Interviewer: The starting design is an antibody Fv directed at subunit F of an archaeal V-type ATP synthase.

The target sequence is: MLLRKLMDGCLNLKVAAVGDPVFISGFMLAGAEGFEATSGEEVIKLVRELTESGRYGLVVLPERFVEETKELRSKLIREGRIVPIFAFIPDYTGVKGRRVEELKRSISLAVGAELKL

The starting heavy chain (HC) and light chain (LC) are: VH: QVQLVQSGAEVKKPGASVKVSCKASGYDILKANFHWVRQAPGQGLEWMGRINPKYDLPKYAPRLQDRVTMTRDTSTSTVYMELSSLRSEDTAVYYCARDEAIYGPIRDALAYWGQGTTVTVSS VL: DVVMTQSPLSLPVTLGQPASISCKSSQSLLDLYGYNRLNWFQQRPGQSPRRLIYKASDRSSGVPDRFSGSGSGTDFTLKISRVEAEDVGVYYCMQDVEPPYTFGQGTRLEIK

Backbone model:
Amino acid sequence: MLLRKLMDGCLNLKVAAVGDPVFISGFMLAGAEGFEATSGEEVIKLVRELTESGRYGLVVLPERFVEETKELRSKLIREGRIVPIFAFIPDYTGVKGRRVEELKRSISLAVGAELKL
Amino acid sequence: QVQLVQSGAEVKKPGASVKVSCKASGYDILKANFHWVRQAPGQGLEWMGRINPKYDLPKYAPRLQDRVTMTRDTSTSTVYMELSSLRSEDTAVYYCARDEAIYGPIRDALAYWGQGTTVTVSS
Amino acid sequence: DVVMTQSPLSLPVTLGQPASISCKSSQSLLDLYGYNRLNWFQQRPGQSPRRLIYKASDRSSGVPDRFSGSGSGTDFTLKISRVEAEDVGVYYCMQDVEPPYTFGQGTRLEIK
Repeated sequence: MLLRKLMDGCLNLKVAAVGDPVFISGFMLAGAEGFEATSGEEVIKLVRELTESGRYGLVVLPERFVEETKELRSKLIREGRIVPIFAFIPDYTGVKGRRVEELKRSISLAVGAELKL
Repeated sequence: QVQLVQSGAEVKKPGASVKVSCKASGYDILKANFHWVRQAPGQGLEWMGRINPKYDLPKYAPRLQDRVTMTRDTSTSTVYMELSSLRSEDTAVYYCARDEAIYGPIRDALAYWGQGTTVTVSS
Repeated sequence: DVVMTQSPLSLPVTLGQPASISCKSSQSLLDLYGYNRLNWFQQRPGQSPRRLIYKASDRSSGVPDRFSGSGSGTDFTLKISRVEAEDVGVYYCMQDVEPPYTFGQGTRLEIK
């Protein structure tokens, strides 16, 4: 029941990428909508607004924002929200703005799972 | 200096729609959120919703979300509020208001206000 | 929704005397950065609202020093140290910690 409701609710939902211009450009090439934010405070503001819009099922963020978004994500759980789902993408040392395909490939190999955007 | 100039007064019949405009000058409308607040005669203030015009991200008050739409036209630096299925209780002065544009996440809400638009709904 | 309660609702004041308006919220207005998301607005007769105070205590540009805000969490106060004739109007508190953003009922300030 819950899983079916989540899948039904996500049928027409979009994917958002939030981060620096290089980070978001890669996900935009893969069909995500890009939202520029560089500080943790800007990220929190945009993530809140994206969540409140109800238009996005997946929000993709650089991993460095896991802690700063934790309270907001916890609030959404307490409110019973199922979407958006948050995906945190690791920053690679010395290499920022890898293409989505390159990051997707690296993550898929590390976890043995297919990442679909 | 920010100036918000709203469209003129409107008289509407029940069941109609009204679209109020708010033209911003002196600032790029993409740098701040815009809000709509209304005030029925002799009553207090009611927040209707806001829009992030850069990303077209609205948030509406739950009491109005089935009837209100907020949009923007970046080429004319104008934001709009449309209220459908009008009722007599929608008679009010409608204000647009803008957050202060500041760097970083600290946003200081409703720093600048338009002159107001009177909407009268009567049969 | 966050309920904002103002007192008094009517405030007759003698010119030159202080005035104080209370605003209480049904939940804490502290945001993730420790700021109290409480605003004060003045609406003079026949005019649009004007923001006086944001973040509970910061005066907006052009607002006279006689206006001050204080408080934290759920209890907030707007003070006018010496009421002047142009201060006549209705004063509203508003929270912007979470939508829907909500106003108090208003406090009508009048000169005796």

How does the antibody sit?

Designer: The structures and binding changes here all come from computer prediction, not from laboratory measurement. Numbering runs sequentially along each chain, without an antibody scheme.

The Fv lies across a highly charged target helix running from about Glu41 to Ser53. HC Asn33 and HC Asn52 hydrogen bond to target Glu49, and HC Arg50 forms a salt bridge with target Glu52. CDR-H2 covers a hydrophobic patch between this helix and a strand, CDR-H3 meets target Glu41 and Lys45, and the LC reaches a second helix at target Glu71 and Lys75. This design is the first template, the reference that a mutant has to beat.

Interviewer: What does HC Tyr55 to Met do?

Designer: It scores below the template, so Tyr stays. In CDR-H2, the tyrosine rests against target Phe35 and Leu46 and hydrogen bonds to the backbone of target Glu36. The mutant cannot be placed reliably, so its contacts are unknown. Methionine is hydrophobic but has neither a flat ring nor a hydroxyl, and this strand edge probably suits both.

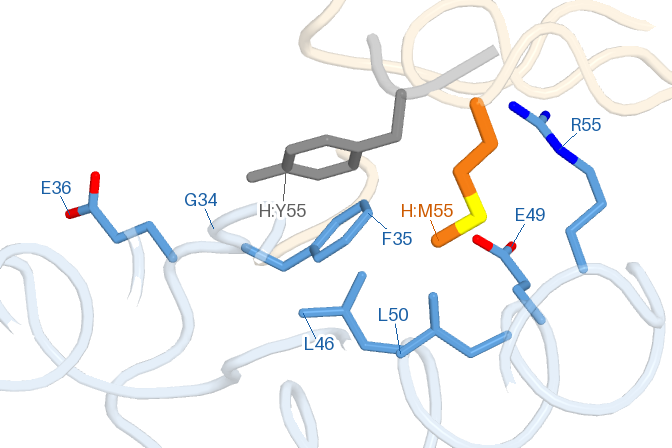
HC Tyr55 to Met, with the old side chain in gray, the new one in orange, and target residues including Phe35, Glu36 and Leu46 in blue. Throughout, dashed lines are the polar contacts of just the one model drawn; the description keeps to bonds found in a majority of the models.

Interviewer: And its neighbor, HC Asp56 to Asn?

Designer: That is predicted to improve binding, and the mutant becomes the template. The aspartate has a backbone hydrogen bond to target Arg55, whereas the asparagine keeps no consistent contact. The gains appear elsewhere: HC Lys54 forms a salt bridge with target Glu42, and LC Leu32 settles against target Lys75. Removing a negative charge near a glutamate-rich surface may let the Fv seat better.

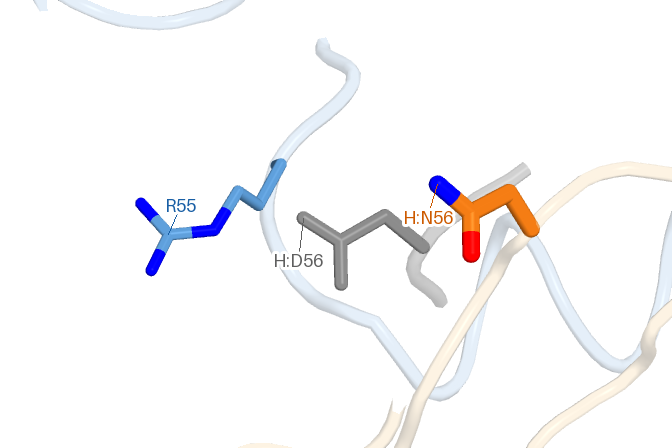
HC Asp56 to Asn, with target Arg55.

Interviewer: How does HC Gly104 to Lys fare?

Designer: It is computed to be highly unfavorable and is dropped. This CDR-H3 glycine just grazes target Glu41 and Lys45, and with lysine there is no dependable model of the complex. A long, positive side chain might crowd the loop or be repelled by target Lys45, despite the glutamate nearby.

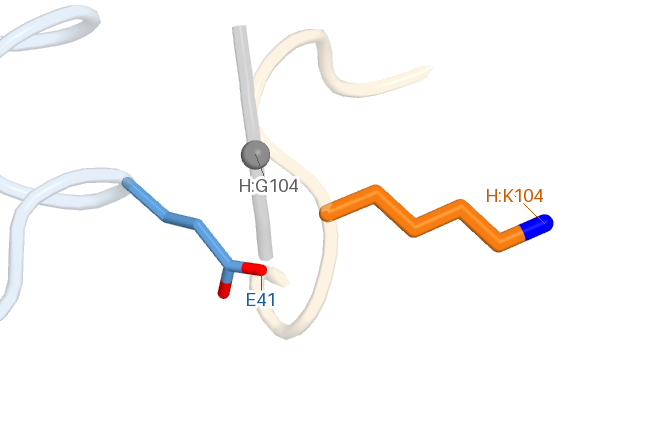
HC Gly104 to Lys, laid onto the template's pose, with target Glu41.

Interviewer: What about LC Pro99 to Val?

Designer: The mutant scores far below the template, so Pro remains. The proline sits in CDR-L3 against target Glu52, while the valine mutant has no convincing placement. Valine is similar in size but lacks the ring that restrains the backbone, which suggests that loop shape matters here.

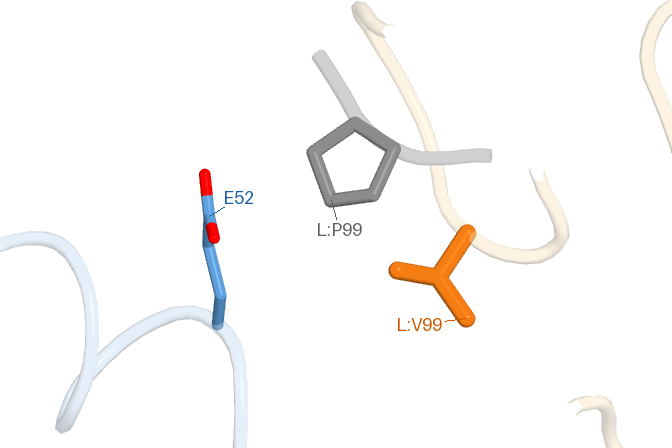
LC Pro99 to Val, with target Glu52.

Interviewer: What happens with HC Ile102 to Thr?

Designer: This mutation is computed to be favorable and joins HC Asn56 in the template. The isoleucine, in CDR-H3, makes no lasting contact, and the threonine only brushes target Lys45. That hardly explains the gain, though a smaller, polar residue plausibly suits these charged surroundings better.

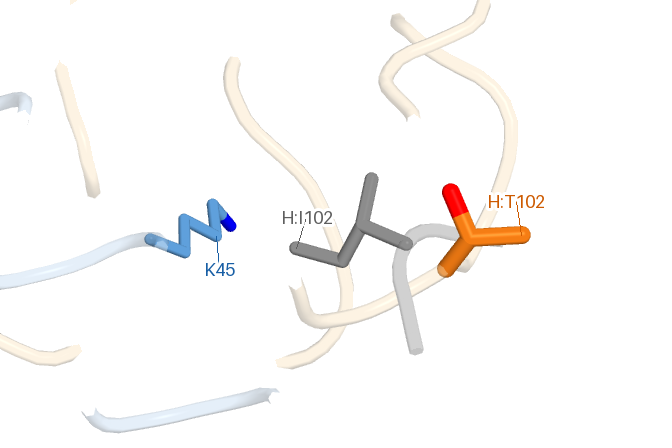
HC Ile102 to Thr, with target Lys45.

Interviewer: In the same loop, HC Pro105 to Ile?

Designer: It is predicted to impair binding severely, and the template keeps Pro. The proline makes only light contact with target Ile44 and Arg48, yet replacing it leaves the Fv's position uncertain. I would infer that it shapes CDR-H3 in a way that a bulkier, branched residue cannot.

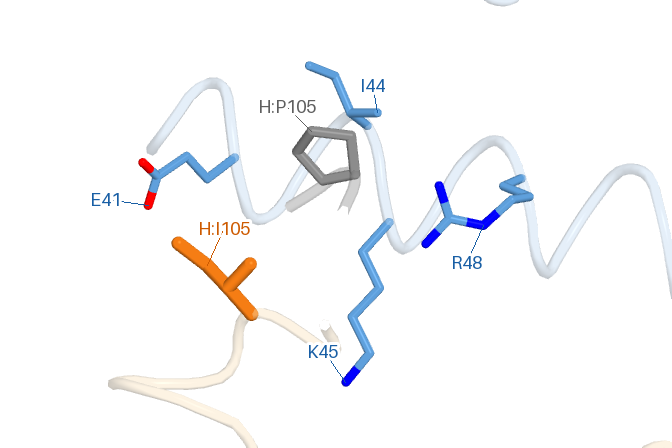
HC Pro105 to Ile, laid onto the template's pose, with target Glu41, Ile44, Lys45 and Arg48.

Interviewer: How does HC Tyr55 to Arg compare?

Designer: It scores far below the template and is set aside. Here the tyrosine lies against target Phe35, Glu36 and Leu46, with hydrogen bonds to target Glu42 and the Glu36 backbone. No trustworthy arrangement emerges for arginine. It can donate hydrogen bonds, but would bring a charge onto a hydrophobic patch. Together with the methionine result, this suggests the site favors an aromatic ring with a polar tip.

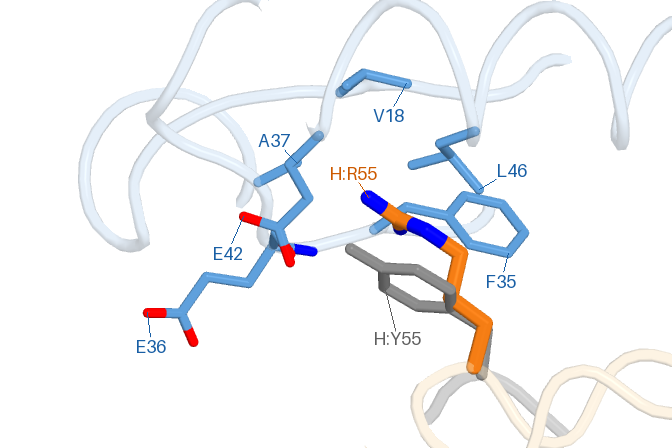
HC Tyr55 to Arg, laid onto the template's pose, with target residues including Phe35, Glu36, Glu42 and Leu46.

Interviewer: What is the prediction for LC Tyr33 to Phe?

Designer: It is computed to be strongly unfavorable, so Tyr is retained. In the current template this CDR-L1 residue only skims target Ile44, and the mutant gives no reliable pose to compare. The contacts do not explain such a large cost for losing a hydroxyl.

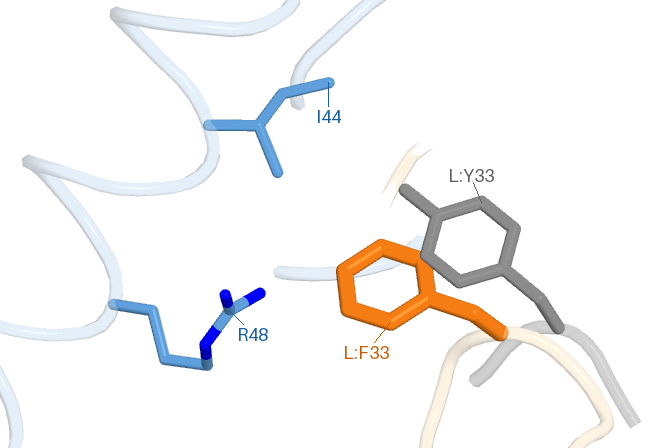
LC Tyr33 to Phe, laid onto the template's pose, with target Ile44 and Arg48.

Interviewer: And HC Leu57 to Val?

Designer: That is predicted to impair binding greatly, and Leu stays. This CDR-H2 leucine nestles against target Glu49 and Leu50, whereas the mutant's placement is unresolved. Valine is shorter and branches closer to the backbone, so it may fail to reach the helix.

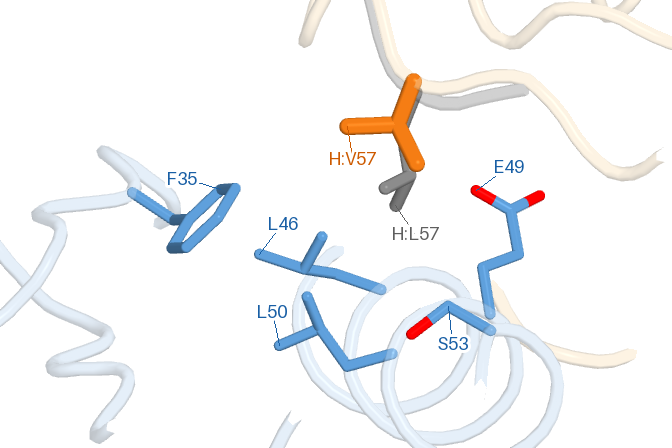
HC Leu57 to Val, laid onto the template's pose, with target residues including Leu46, Glu49 and Leu50.

Interviewer: What does HC Arg107 to Asp do?

Designer: It scores above the template and is carried forward with HC Asn56 and Thr102. The arginine holds a positive charge close to target Arg48, while the aspartate lies against target Lys45 and forms a salt bridge with it. CDR-H3 also gains backbone hydrogen bonds, from HC Thr102 and Gly104 to target Lys45 and from HC Pro105 to target Arg48. Exchanging repulsion for attraction probably draws the loop onto the helix. For all its glutamates, the helix presents positive charges at this spot.

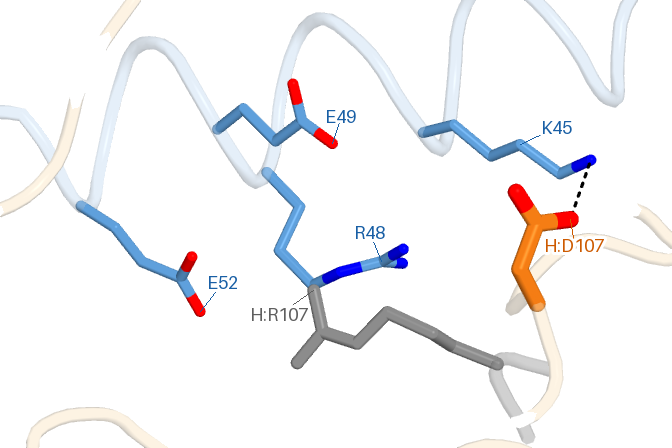
HC Arg107 to Asp, with target Lys45, Arg48, Glu49 and Glu52.

Interviewer: How about HC Tyr103 to Lys?

Designer: It scores about level with the template, which keeps Tyr. Either residue at this CDR-H3 position makes only glancing contact with target Glu41, and the lysine gains no salt bridge. The side chain seems to be peripheral.

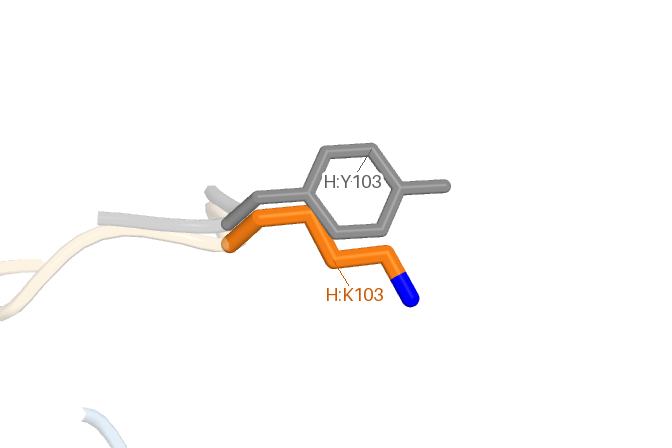
HC Tyr103 to Lys, with no target residue near enough to be drawn.

Interviewer: What comes of HC Pro58 to Leu?

Designer: It is computed to be roughly neutral and is not adopted. The CDR-H2 proline has no persistent contact in the template, while leucine lightly meets target Glu52 and Ser53. HC Leu57 gains contact with target Phe35 and Tyr56, and LC Tyr33 sits more closely against target Ile44, but the salt bridge from HC Lys54 to target Glu42 is lost. These shifts may cancel out.

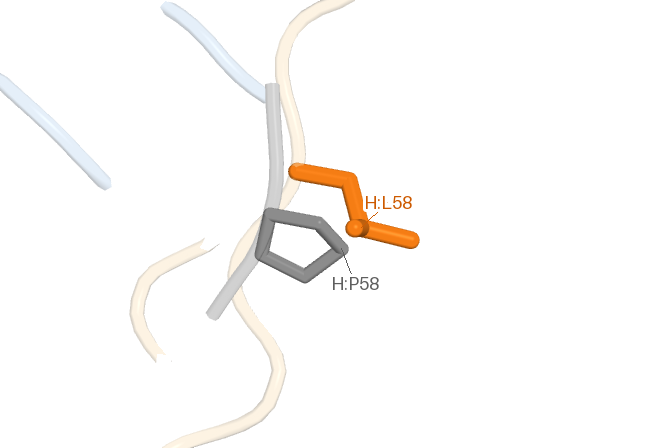
HC Pro58 to Leu, with no target residue within drawing range.

Interviewer: And HC Gly104 to Thr?

Designer: Predicted binding is essentially unchanged, so Gly stays. The glycine's backbone hydrogen bond to target Lys45 gives way to a faint contact with target Glu41. HC Thr102 also loses its bond to that lysine, while HC Pro105 gains contact with target Glu41. Glycine is therefore not indispensable. The cost of lysine at this position may reflect its length or charge, although that comparison uses a different template.

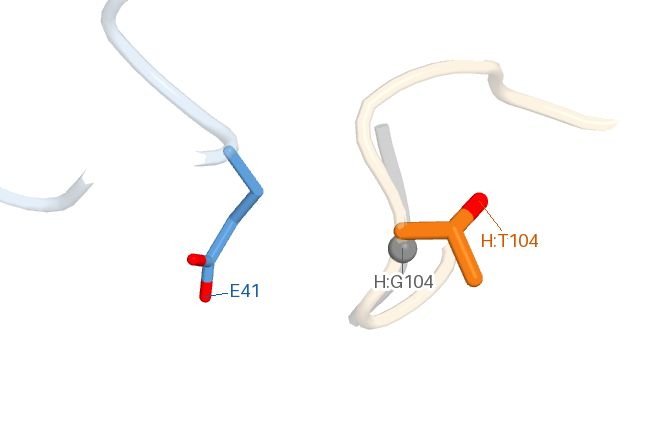
HC Gly104 to Thr, with target Glu41.

Interviewer: Where does HC Asn33 to Tyr land?

Designer: It scores far below the template, and Asn is kept. The CDR-H1 asparagine hydrogen bonds to target Glu49, and the mutant cannot be positioned with any certainty. A large ring probably does not fit where the small amide makes that bond.

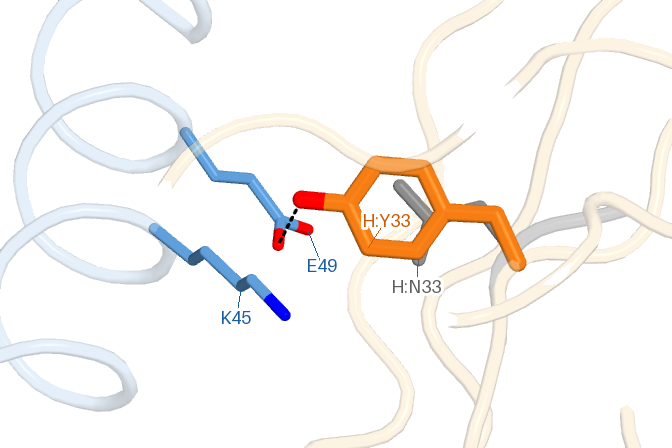
HC Asn33 to Tyr, with target Lys45 and Glu49.

Interviewer: Which design ranks highest overall?

Designer: The one combining HC Asp56 to Asn, HC Ile102 to Thr and HC Arg107 to Asp, with the LC unchanged. It scores far above the starting design, and its interface is predicted with confidence.

Its sequences are: VH: QVQLVQSGAEVKKPGASVKVSCKASGYDILKANFHWVRQAPGQGLEWMGRINPKYNLPKYAPRLQDRVTMTRDTSTSTVYMELSSLRSEDTAVYYCARDEATYGPIDDALAYWGQGTTVTVSS VL: DVVMTQSPLSLPVTLGQPASISCKSSQSLLDLYGYNRLNWFQQRPGQSPRRLIYKASDRSSGVPDRFSGSGSGTDFTLKISRVEAEDVGVYYCMQDVEPPYTFGQGTRLEIK

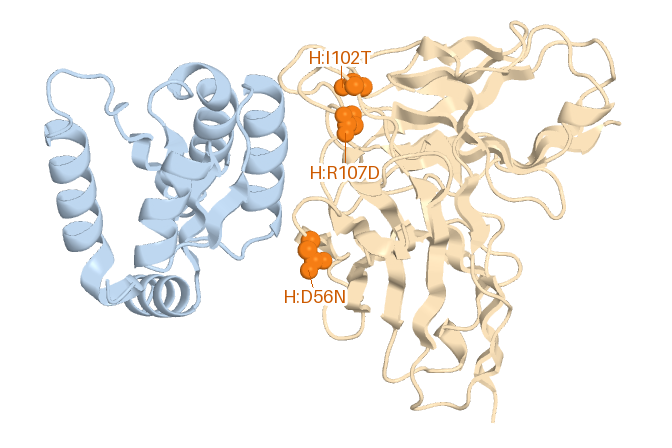
The whole final complex, with the target in pale blue, the binder in pale orange, and the side chains that differ from the start as orange spheres.

Interviewer: So what does this target want from a binder?

Designer: The predictions favor matching the main helix charge by charge. That means small amides at HC 33 and 52 for target Glu49, and positive residues at HC 50 and 54 for target Glu52 and Glu42. At HC 107 it means an acid for target Lys45, with the CDR-H3 backbone bonding to target Lys45 and Arg48. HC 50, 52 and 54 are not varied, so their roles rest on modelled contacts alone.

For the hydrophobic patch of target Phe35, Leu46 and Leu50, they favor tyrosine at HC 55 and the reach of leucine at HC 57. They also prefer neutral, polar residues at HC 56 and 102, prolines at HC 105 and LC 99, and tyrosine at LC 33. HC 58 and 103 appear more tolerant. The things to avoid are a positive charge at HC 104 or 107, a negative one at HC 56, and bulk at HC 33. Even conservative trimming at HC 57 or LC 33 carries a large predicted cost.